Editing a helical minibinder against a barnase inhibitor

The starting design is a 94-residue minibinder that lays its long second helix across a barnase inhibitor from Gammaproteobacteria, with its first helix touching alongside. Every pose and binding outcome here comes from structure prediction, and none has been measured.

Target: MKHLGLDLRPGIVRLEDPLDADAVVERLAAAGFCAVRVDRAPVFDRETLMHALYQALQLPAWFGFNLDALADALAALEAINGRRWVLVFQDFTVLEDSDPELAETFCEIVDEACALPKAGLVAAVLLAGRT

Starting design: STDFLKERYEEGFAPREEAIELYEEAKERLRAFRRRHGRSRAGRTGEQAREEEELEHDVHWYEKLVELYELMFEGLPKLIEKLEREEEEARRRQ

Modelled complex:
């Protein structure tokens, strides 16, 4: 986990090992991050992506459930008790397969948010899925 | 293989039921607050206004959680059918 470069705010991190998302979340929490699994319900289109992120990131009621609103929300995201955020997806390939343009746009939004000077979001960790 | 998606579909029934219960509870908390303090926002203290906003956010939060599971139940079978069709077409080309 420490070798993931999270002190540098890497944005999108793709891990090819068959790791369990809940185990990754637990280890990231032990390492001092606010880590959340996004895709407890499968994420496969725009609506499921927006709703899953709304829940996982505890977004405010004014969130607009669209990509522009998501970009703004991630840019404004703040650490909780000094713990910056890491998103974890177990099966991001489901979204890549079902809506590849959306998956690409989401990754760009994450990378841009993580690059901001006072970013509260460090990374989205995309796991290879469980066998 | 689409088997794990079928498993996630079946696993969604219990958390959907829980989300509905939490949503109804959140609505009752807001209704109880409004019974105690009236439905008009006029005369709210700063603390009462903040409490009402939190209760309203909870209702919205659980409403969207219920919607997430409804979106899954509506869309996931279509995705599974699409992926199974694509697998069958790939086999025929071999």
């Amino acid at each position: 986990m420490k070798h993931l470069g999270l002190d540098l705010r890497p944005g999108i991190v793709r891990l090819e090992d068959p790791l369990d998302a809940d185990a990754v979340v637990e280890r990231l929490a032990a390492a001092g991050f606010c880590a959340v699994r996004v895709d407890r319900a499968p994420v496969f289109d725009r609506e499921t992506l927006m709703h899953a992120l709304y829940q996982a990131l505890q977004l405010p009621a004014w969130f607009g459930f669209n990509l522009d609103a998501l970009a703004d929300a991630l840019a404004a995201l703040e650490a909780i008790n000094g713990r910056r955020w890491v998103l974890v997806f177990q099966d991001f390939t489901v979204l890549e397969d079902s809506d590849p343009e959306l998956a690409e746009t989401f990754c760009e939004i994450v990378d841009e948010a993580c690059a901001l000077p006072k970013a509260g979001l460090v990374a989205a960790v995309l796991l290879a899925g469980r066998t | 293989s689409t088997d794990f998606l079928k498993e996630r579909y079946e696993e969604g029934f219990a958390p959907r039921e829980e989300a509905i219960e939490l949503y109804e509870e959140a609505k009752e908390r807001l209704r109880a607050f409004r019974r105690r303090h009236g439905r008009s926002r006029a005369g709210r203290t700063g603390e009462q206004a903040r409490e009402e906003e939190e209760l309203e956010h909870d209702v919205h939060w659980y409403e969207k959680l219920v919607e997430l599971y409804e979106l899954m139940f509506e869309g996931l079978p279509k995705l599974i059918e699409k992926l199974e069709r694509e697998e069958e077409e790939a086999r025929r080309r071999q």

The binder's second helix begins its contacts with His57 and His60, against the target's Ala61. The binder's Trp61, Lys64, Leu65, Glu67, Leu68 and Leu71 then cover a target helix bearing Glu47, Thr48, His51, Tyr54 and Gln55. Farther along, the binder's Met72, Leu76 and Leu79 rest on the target loop carrying Pro42 and Phe44. From the first helix, Phe4, Leu5 and Arg8 reach the target's Val94, Pro42 and Asp91. This design is the first incumbent, the best so far, which each new design is built from and compared with.

The first design makes K64L and L79V, and computed binding goes down. The binder's Lys64 had lain against the target's His51, Tyr54 and Phe65. With leucine there the pose changes, and the residue meets the target's Leu28, Phe33, Val86 and Val125, while position 79 loses Phe44. A more hydrophobic face may invite a competing placement, though either edit could be responsible.

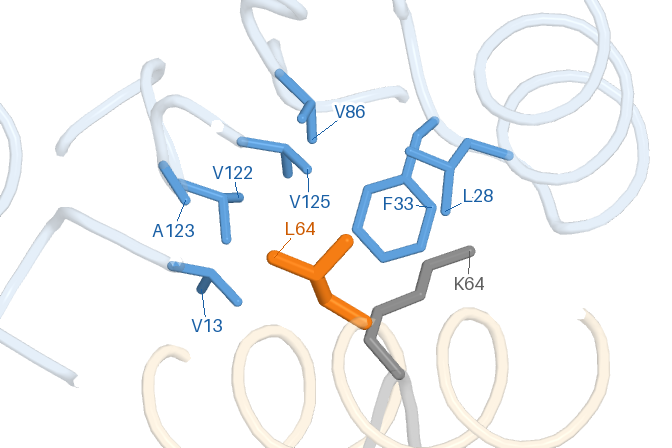
K64L near the target's Leu28, Phe33, Val86 and Val125, with the old binder laid onto the new pose, the old side chain gray, the new one orange and target residues blue. The close-ups each come from a single predicted structure, whose polar contacts are dashed; only those that persist from model to model count as bonds in the text.

With H60E and K64A, computed binding goes down sharply. The binder's His60 had touched the target's Ala61 and hydrogen-bonded to its backbone, whereas the glutamate finds no lasting partner. The pose shifts again, leaving Ala64 on the target's Val122. Together the edits remove a ring and a long side chain that probably help locate the helix.

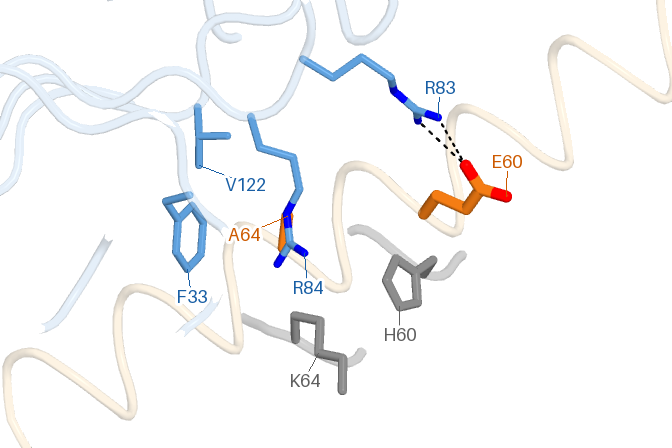
K64A and H60E near the target's Phe33, Arg83, Arg84 and Val122, with the old binder laid onto the new pose.

Pairing M72V with L79V sends computed binding up. The two valines keep their predecessors' partners, the target's Pro42 and Phe44 respectively. The binder's Leu83 gains the target's Asp97, while His60 gives up its hydrogen bond. Shorter side chains may let the helix settle better against this loop, and L79V is evidently tolerable in this company. Both edits pass into the new incumbent.

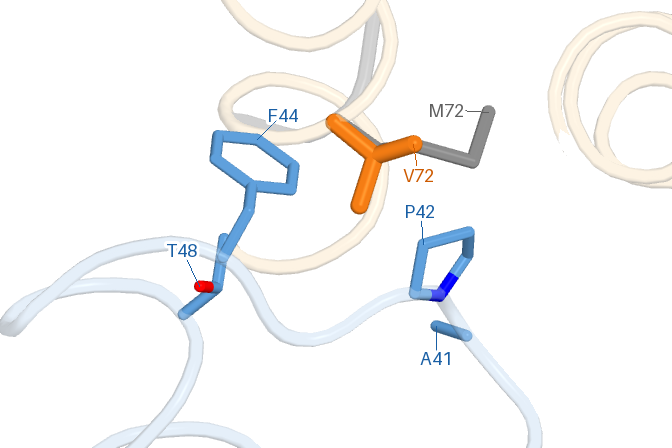
M72V beside the target's Ala41, Pro42, Phe44 and Thr48.

Next come V72L and E86D, and computed binding goes down a long way. The binder's Val72 had sat on the target's Pro42, and Glu86 only grazed Asp97. The prediction now fails to place the binder with any certainty, so there are no new contacts to read. Leucine may fit poorly where both compact valine and flexible methionine can sit.

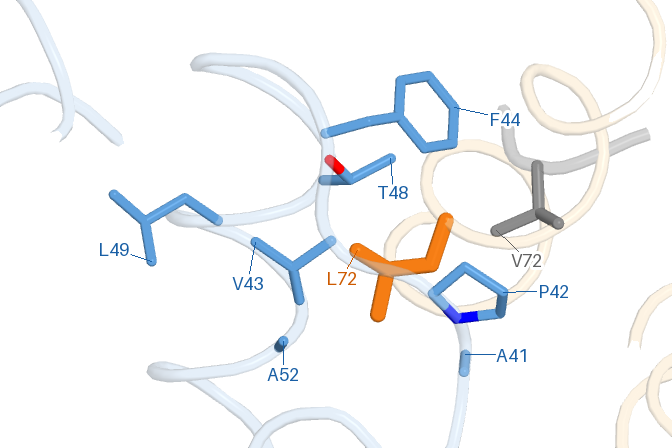
V72L near the target's Pro42, Phe44 and Thr48, with the variant laid onto the earlier pose.

Combining L71Y with E86D leaves computed binding about level. The binder's Tyr71 covers the target's Glu47 and His51 as leucine did, Asp86 makes no regular contact, and His57 slips off the target's Ala61. Since E86D is tolerated here, V72L becomes the likelier cause of the previous drop. The incumbent stands.

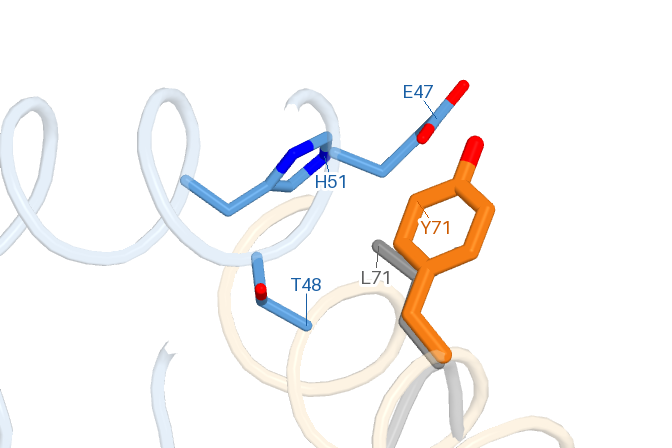
L71Y beside the target's Glu47, Thr48 and His51.

Computed binding goes down with L71V and L83A. The binder's Val71 still touches the target's Glu47 but no longer His51, Ala83 loses Asp97, and the binder's Leu68 lets go of the target's Thr48. Leucine and tyrosine both reach His51 from position 71, so valine may simply be too short, although the two truncations cannot be separated.

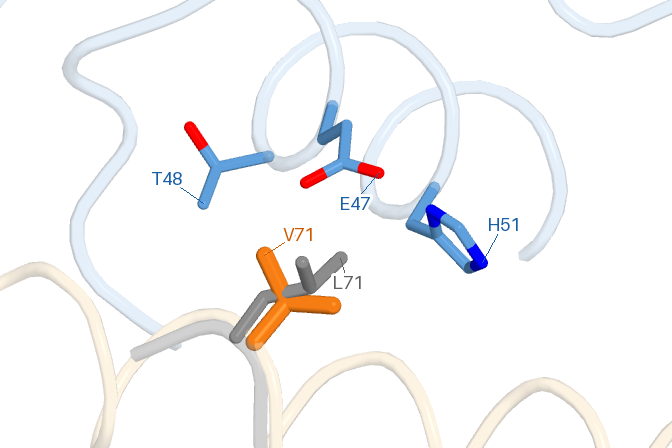
L71V with the target's Glu47, Thr48 and His51.

R8N and L68N together also take computed binding down. At binder position 8, asparagine keeps the target's Pro42 and removes a positive charge from near its Arg130. The binder's Leu68, however, had spanned the target's Ala41, Thr48 and His51, and Asn68 holds only His51. The binder's Tyr69 loses Ala41 too, while Leu5 gains Pro42. Thinner packing in the middle of the interface is a plausible cause.

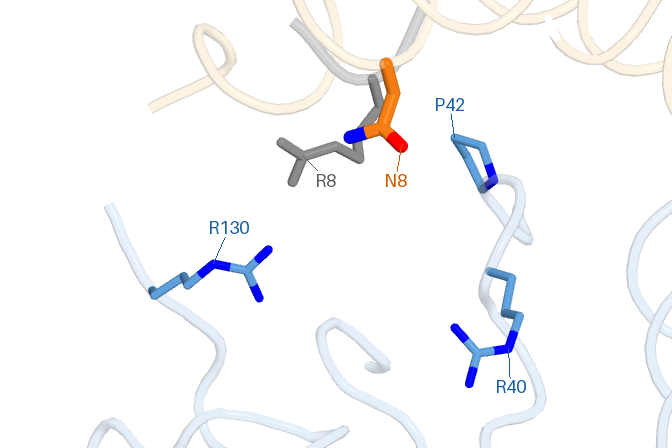
R8N near the target's Arg40, Pro42 and Arg130.

The design with K64M and L65R sees computed binding go down steeply, and no dependable pose emerges. Methionine keeps much of the length that the binder's Lys64 laid along the target's His51, Tyr54 and Phe65, but lacks its charge. Arginine puts a charge where the binder's Leu65 rested on the target's Gln55. Either could unsettle the fit.

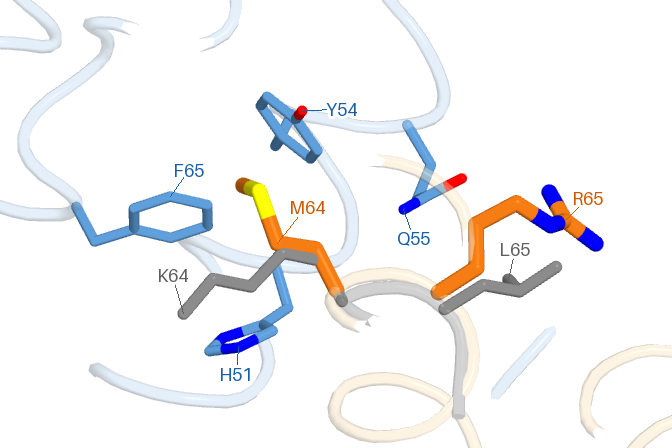
K64M and L65R near the target's His51, Tyr54, Gln55 and Phe65, with the variant laid onto the earlier pose.

For H60I with G75F, computed binding goes far down, again without a trustworthy placement. The binder's His60 had leaned on the target's Ala61, and Gly75 just brushed Phe44. A phenyl ring may find no room where glycine faced that loop, but the loss of the histidine could matter as well.

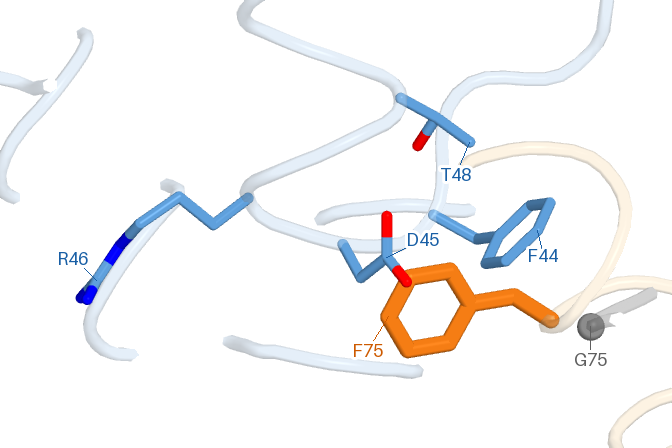
G75F near the target's Phe44, Asp45, Arg46 and Thr48, with the variant laid onto the earlier pose.

L68P and V79I bring computed binding down heavily, and the binder's position becomes uncertain. Proline lacks the amide hydrogen a helix needs, and here it replaces the leucine that covered the target's Ala41, Thr48 and His51. That seems more disruptive than adding one carbon to the valine on the target's Phe44.

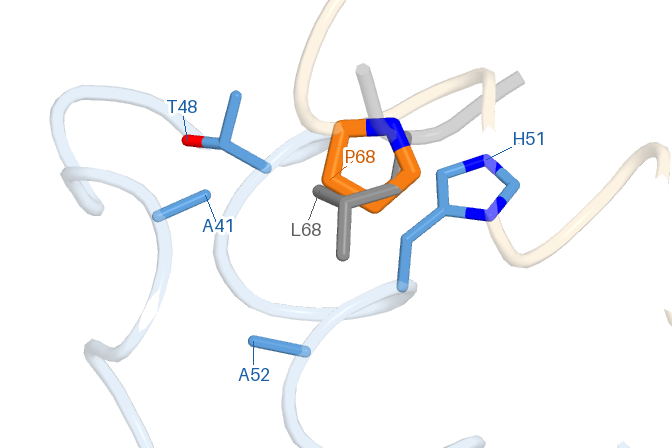
L68P with the target's Ala41, Thr48, His51 and Ala52.

With E7R and W61F, computed binding goes up. The binder's Phe61 keeps tryptophan's contacts with the target's Tyr54 and Gln55, including the hydrogen bond from its own backbone to Gln55, and adds Gln58, which the incumbent's tryptophan was not touching. The smaller ring may seat more neatly. Position 7 stays off the target before and after, though its charge reversal could act indirectly. Both edits are carried forward.

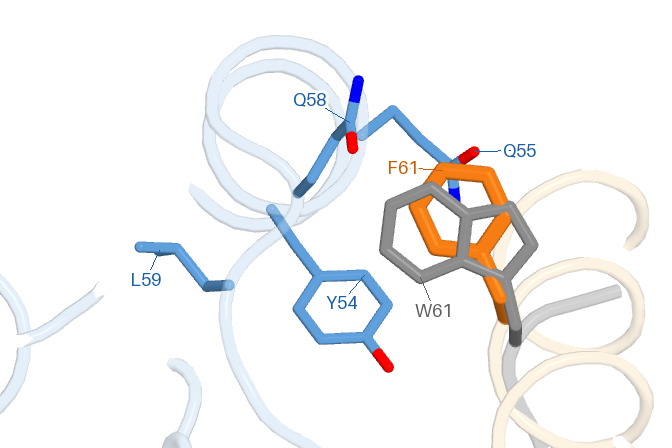
W61F against the target's Tyr54, Gln55, Gln58 and Leu59.

G12A and H57Y follow, and computed binding goes up. The binder's His57 had touched the target's Ala61 and hydrogen-bonded to the backbone of Leu59. Tyr57 keeps both, adds a bond to the backbone of Gln58 and lies against Pro60, while the binder's His60 gains the target's Tyr54. A longer ring tipped with a hydroxyl seems well matched to a loop with exposed backbone. Ala12, like the glycine, stays clear of the target but may steady the first helix. This design becomes the incumbent.

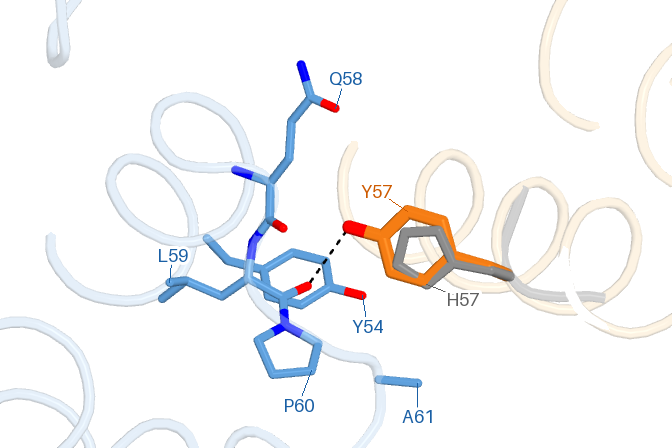
H57Y beside the target's Tyr54, Gln58, Leu59, Pro60 and Ala61.

R8Y with L83N makes little difference to computed binding. In this incumbent the binder's Arg8 forms a salt bridge with the target's Asp91 and hydrogen-bonds to the backbone of Asp39 and Arg40, but sits near the like charges of Arg37 and Arg130. Tyrosine stays on Pro42 and hydrogen-bonds to Arg37 and Asp91, perhaps an even trade. The binder's Asn83 leaves the target's Asp97 at no evident cost, which points toward L71V in the earlier double truncation. Neither edit is kept.

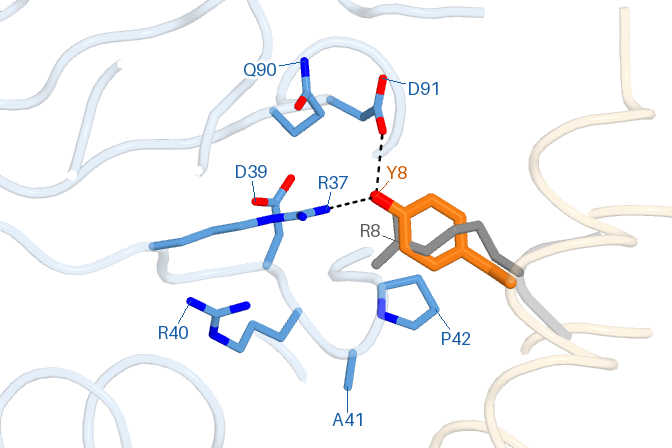
R8Y among the target's Arg37, Asp39, Arg40, Pro42 and Asp91.

Computed binding also holds roughly steady with R8M and L68H. The binder's Met8 retains only the target's Pro42. His68 keeps all of leucine's partners, adds the target's Ala52 and hydrogen-bonds to the backbone of Pro42, so a polar residue can apparently serve if it fills the space. Elsewhere the binder's Tyr57 and Val72 gain contacts while Phe61 and Leu76 lose some. Gains and losses may cancel, and the incumbent remains.

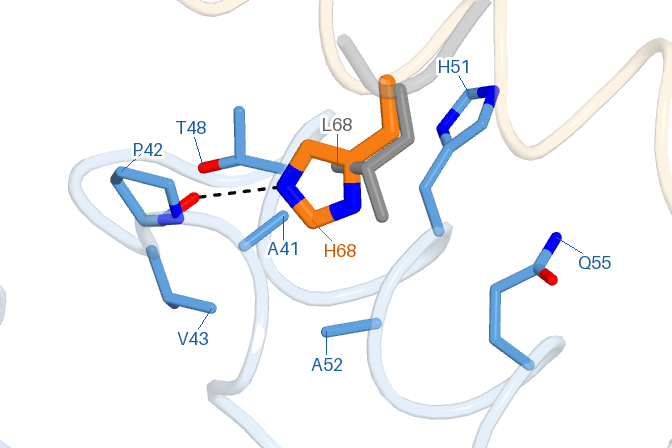
L68H among the target's Ala41, Pro42, Thr48, His51 and Ala52.

After E67L and E86Q, computed binding is essentially unchanged. The binder's Leu67 replaces glutamate's hydrogen bond to the target's His51 with packing, Gln86 stays away from the target, and His60 loses the target's Tyr54. The hydrogen bond looks replaceable, but the edits are not retained.

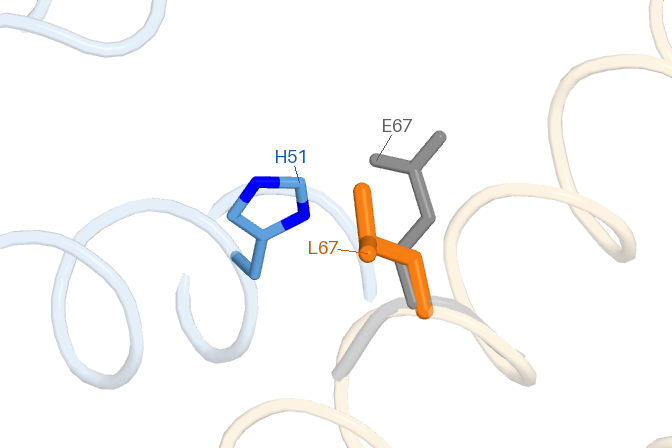
E67L next to the target's His51.

K64F with L68S drives computed binding down sharply. The binder's Phe64 touches the same target residues as lysine did, but Ser68 keeps only His51, giving up Ala41 and Thr48. The binder's Glu67 and Leu71 add packing on the target's His51 and Thr48, and His60 loses Tyr54. Serine probably leaves a gap, as asparagine seemed to, though the missing lysine may contribute.

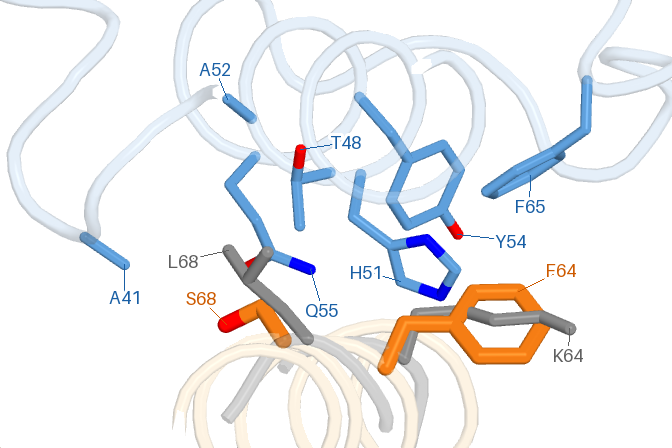
K64F and L68S with the target's Ala41, Thr48, His51, Tyr54 and Phe65.

L65M and L83F leave computed binding about where it was. The binder's Met65 rests on the target's Gln55 as leucine did, and Phe83 extends from Asp97 to Ser98, while His60 loses the target's Tyr54. Extra bulk at this edge seems to buy little, and the incumbent stays.

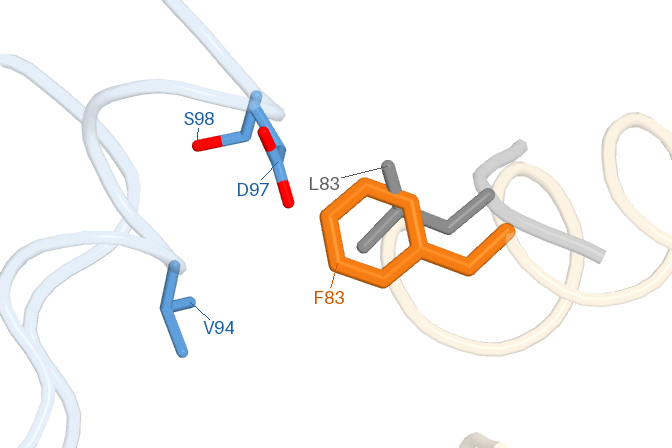
L83F near the target's Val94, Asp97 and Ser98.

The best design overall carries E7R, G12A, H57Y, W61F, M72V and L79V. Its computed binding is far above that of the start, and its interface is predicted with confidence.

Final design: STDFLKRRYEEAFAPREEAIELYEEAKERLRAFRRRHGRSRAGRTGEQAREEEELEYDVHFYEKLVELYELVFEGLPKVIEKLEREEEEARRRQ

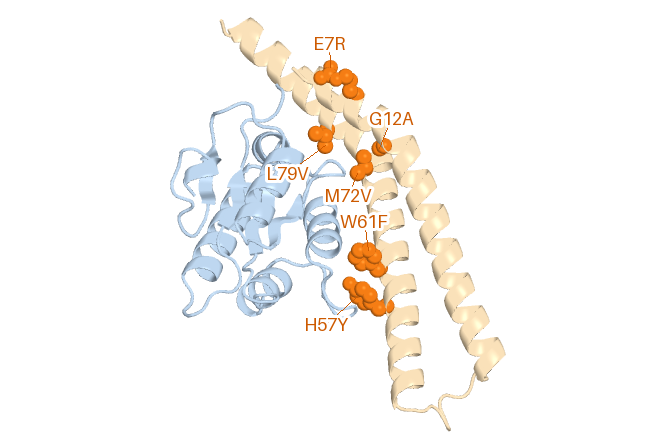
The whole final complex, with the target pale blue, the binder pale orange and side chains that differ from the start as orange spheres.

The predictions favor a binder helix that closely covers the target's His51, Tyr54 and Gln55 and reaches the loop at either end. Because the edits came in pairs, preferences at single positions are inferences. At one end, the binder does best with tyrosine at 57 for the backbone of the target's Gln58 and Leu59, beside histidine at 60 and phenylalanine at 61. In the middle they favor lysine at binder position 64, since every design replacing it fared worse, leucine or methionine at 65, a space-filling leucine or histidine at 68, and leucine or tyrosine at 71 to reach the target's His51. Against the target's Pro42 and Phe44, they favor compact valines at binder positions 72 and 79, with Leu76 and Gly75 retained.

Binder positions 8, 67, 83 and 86 appear more forgiving. The changes to avoid are small residues or proline at 68, a shortened 71, leucine at 72, and probably arginine at 65 or bulk at 75.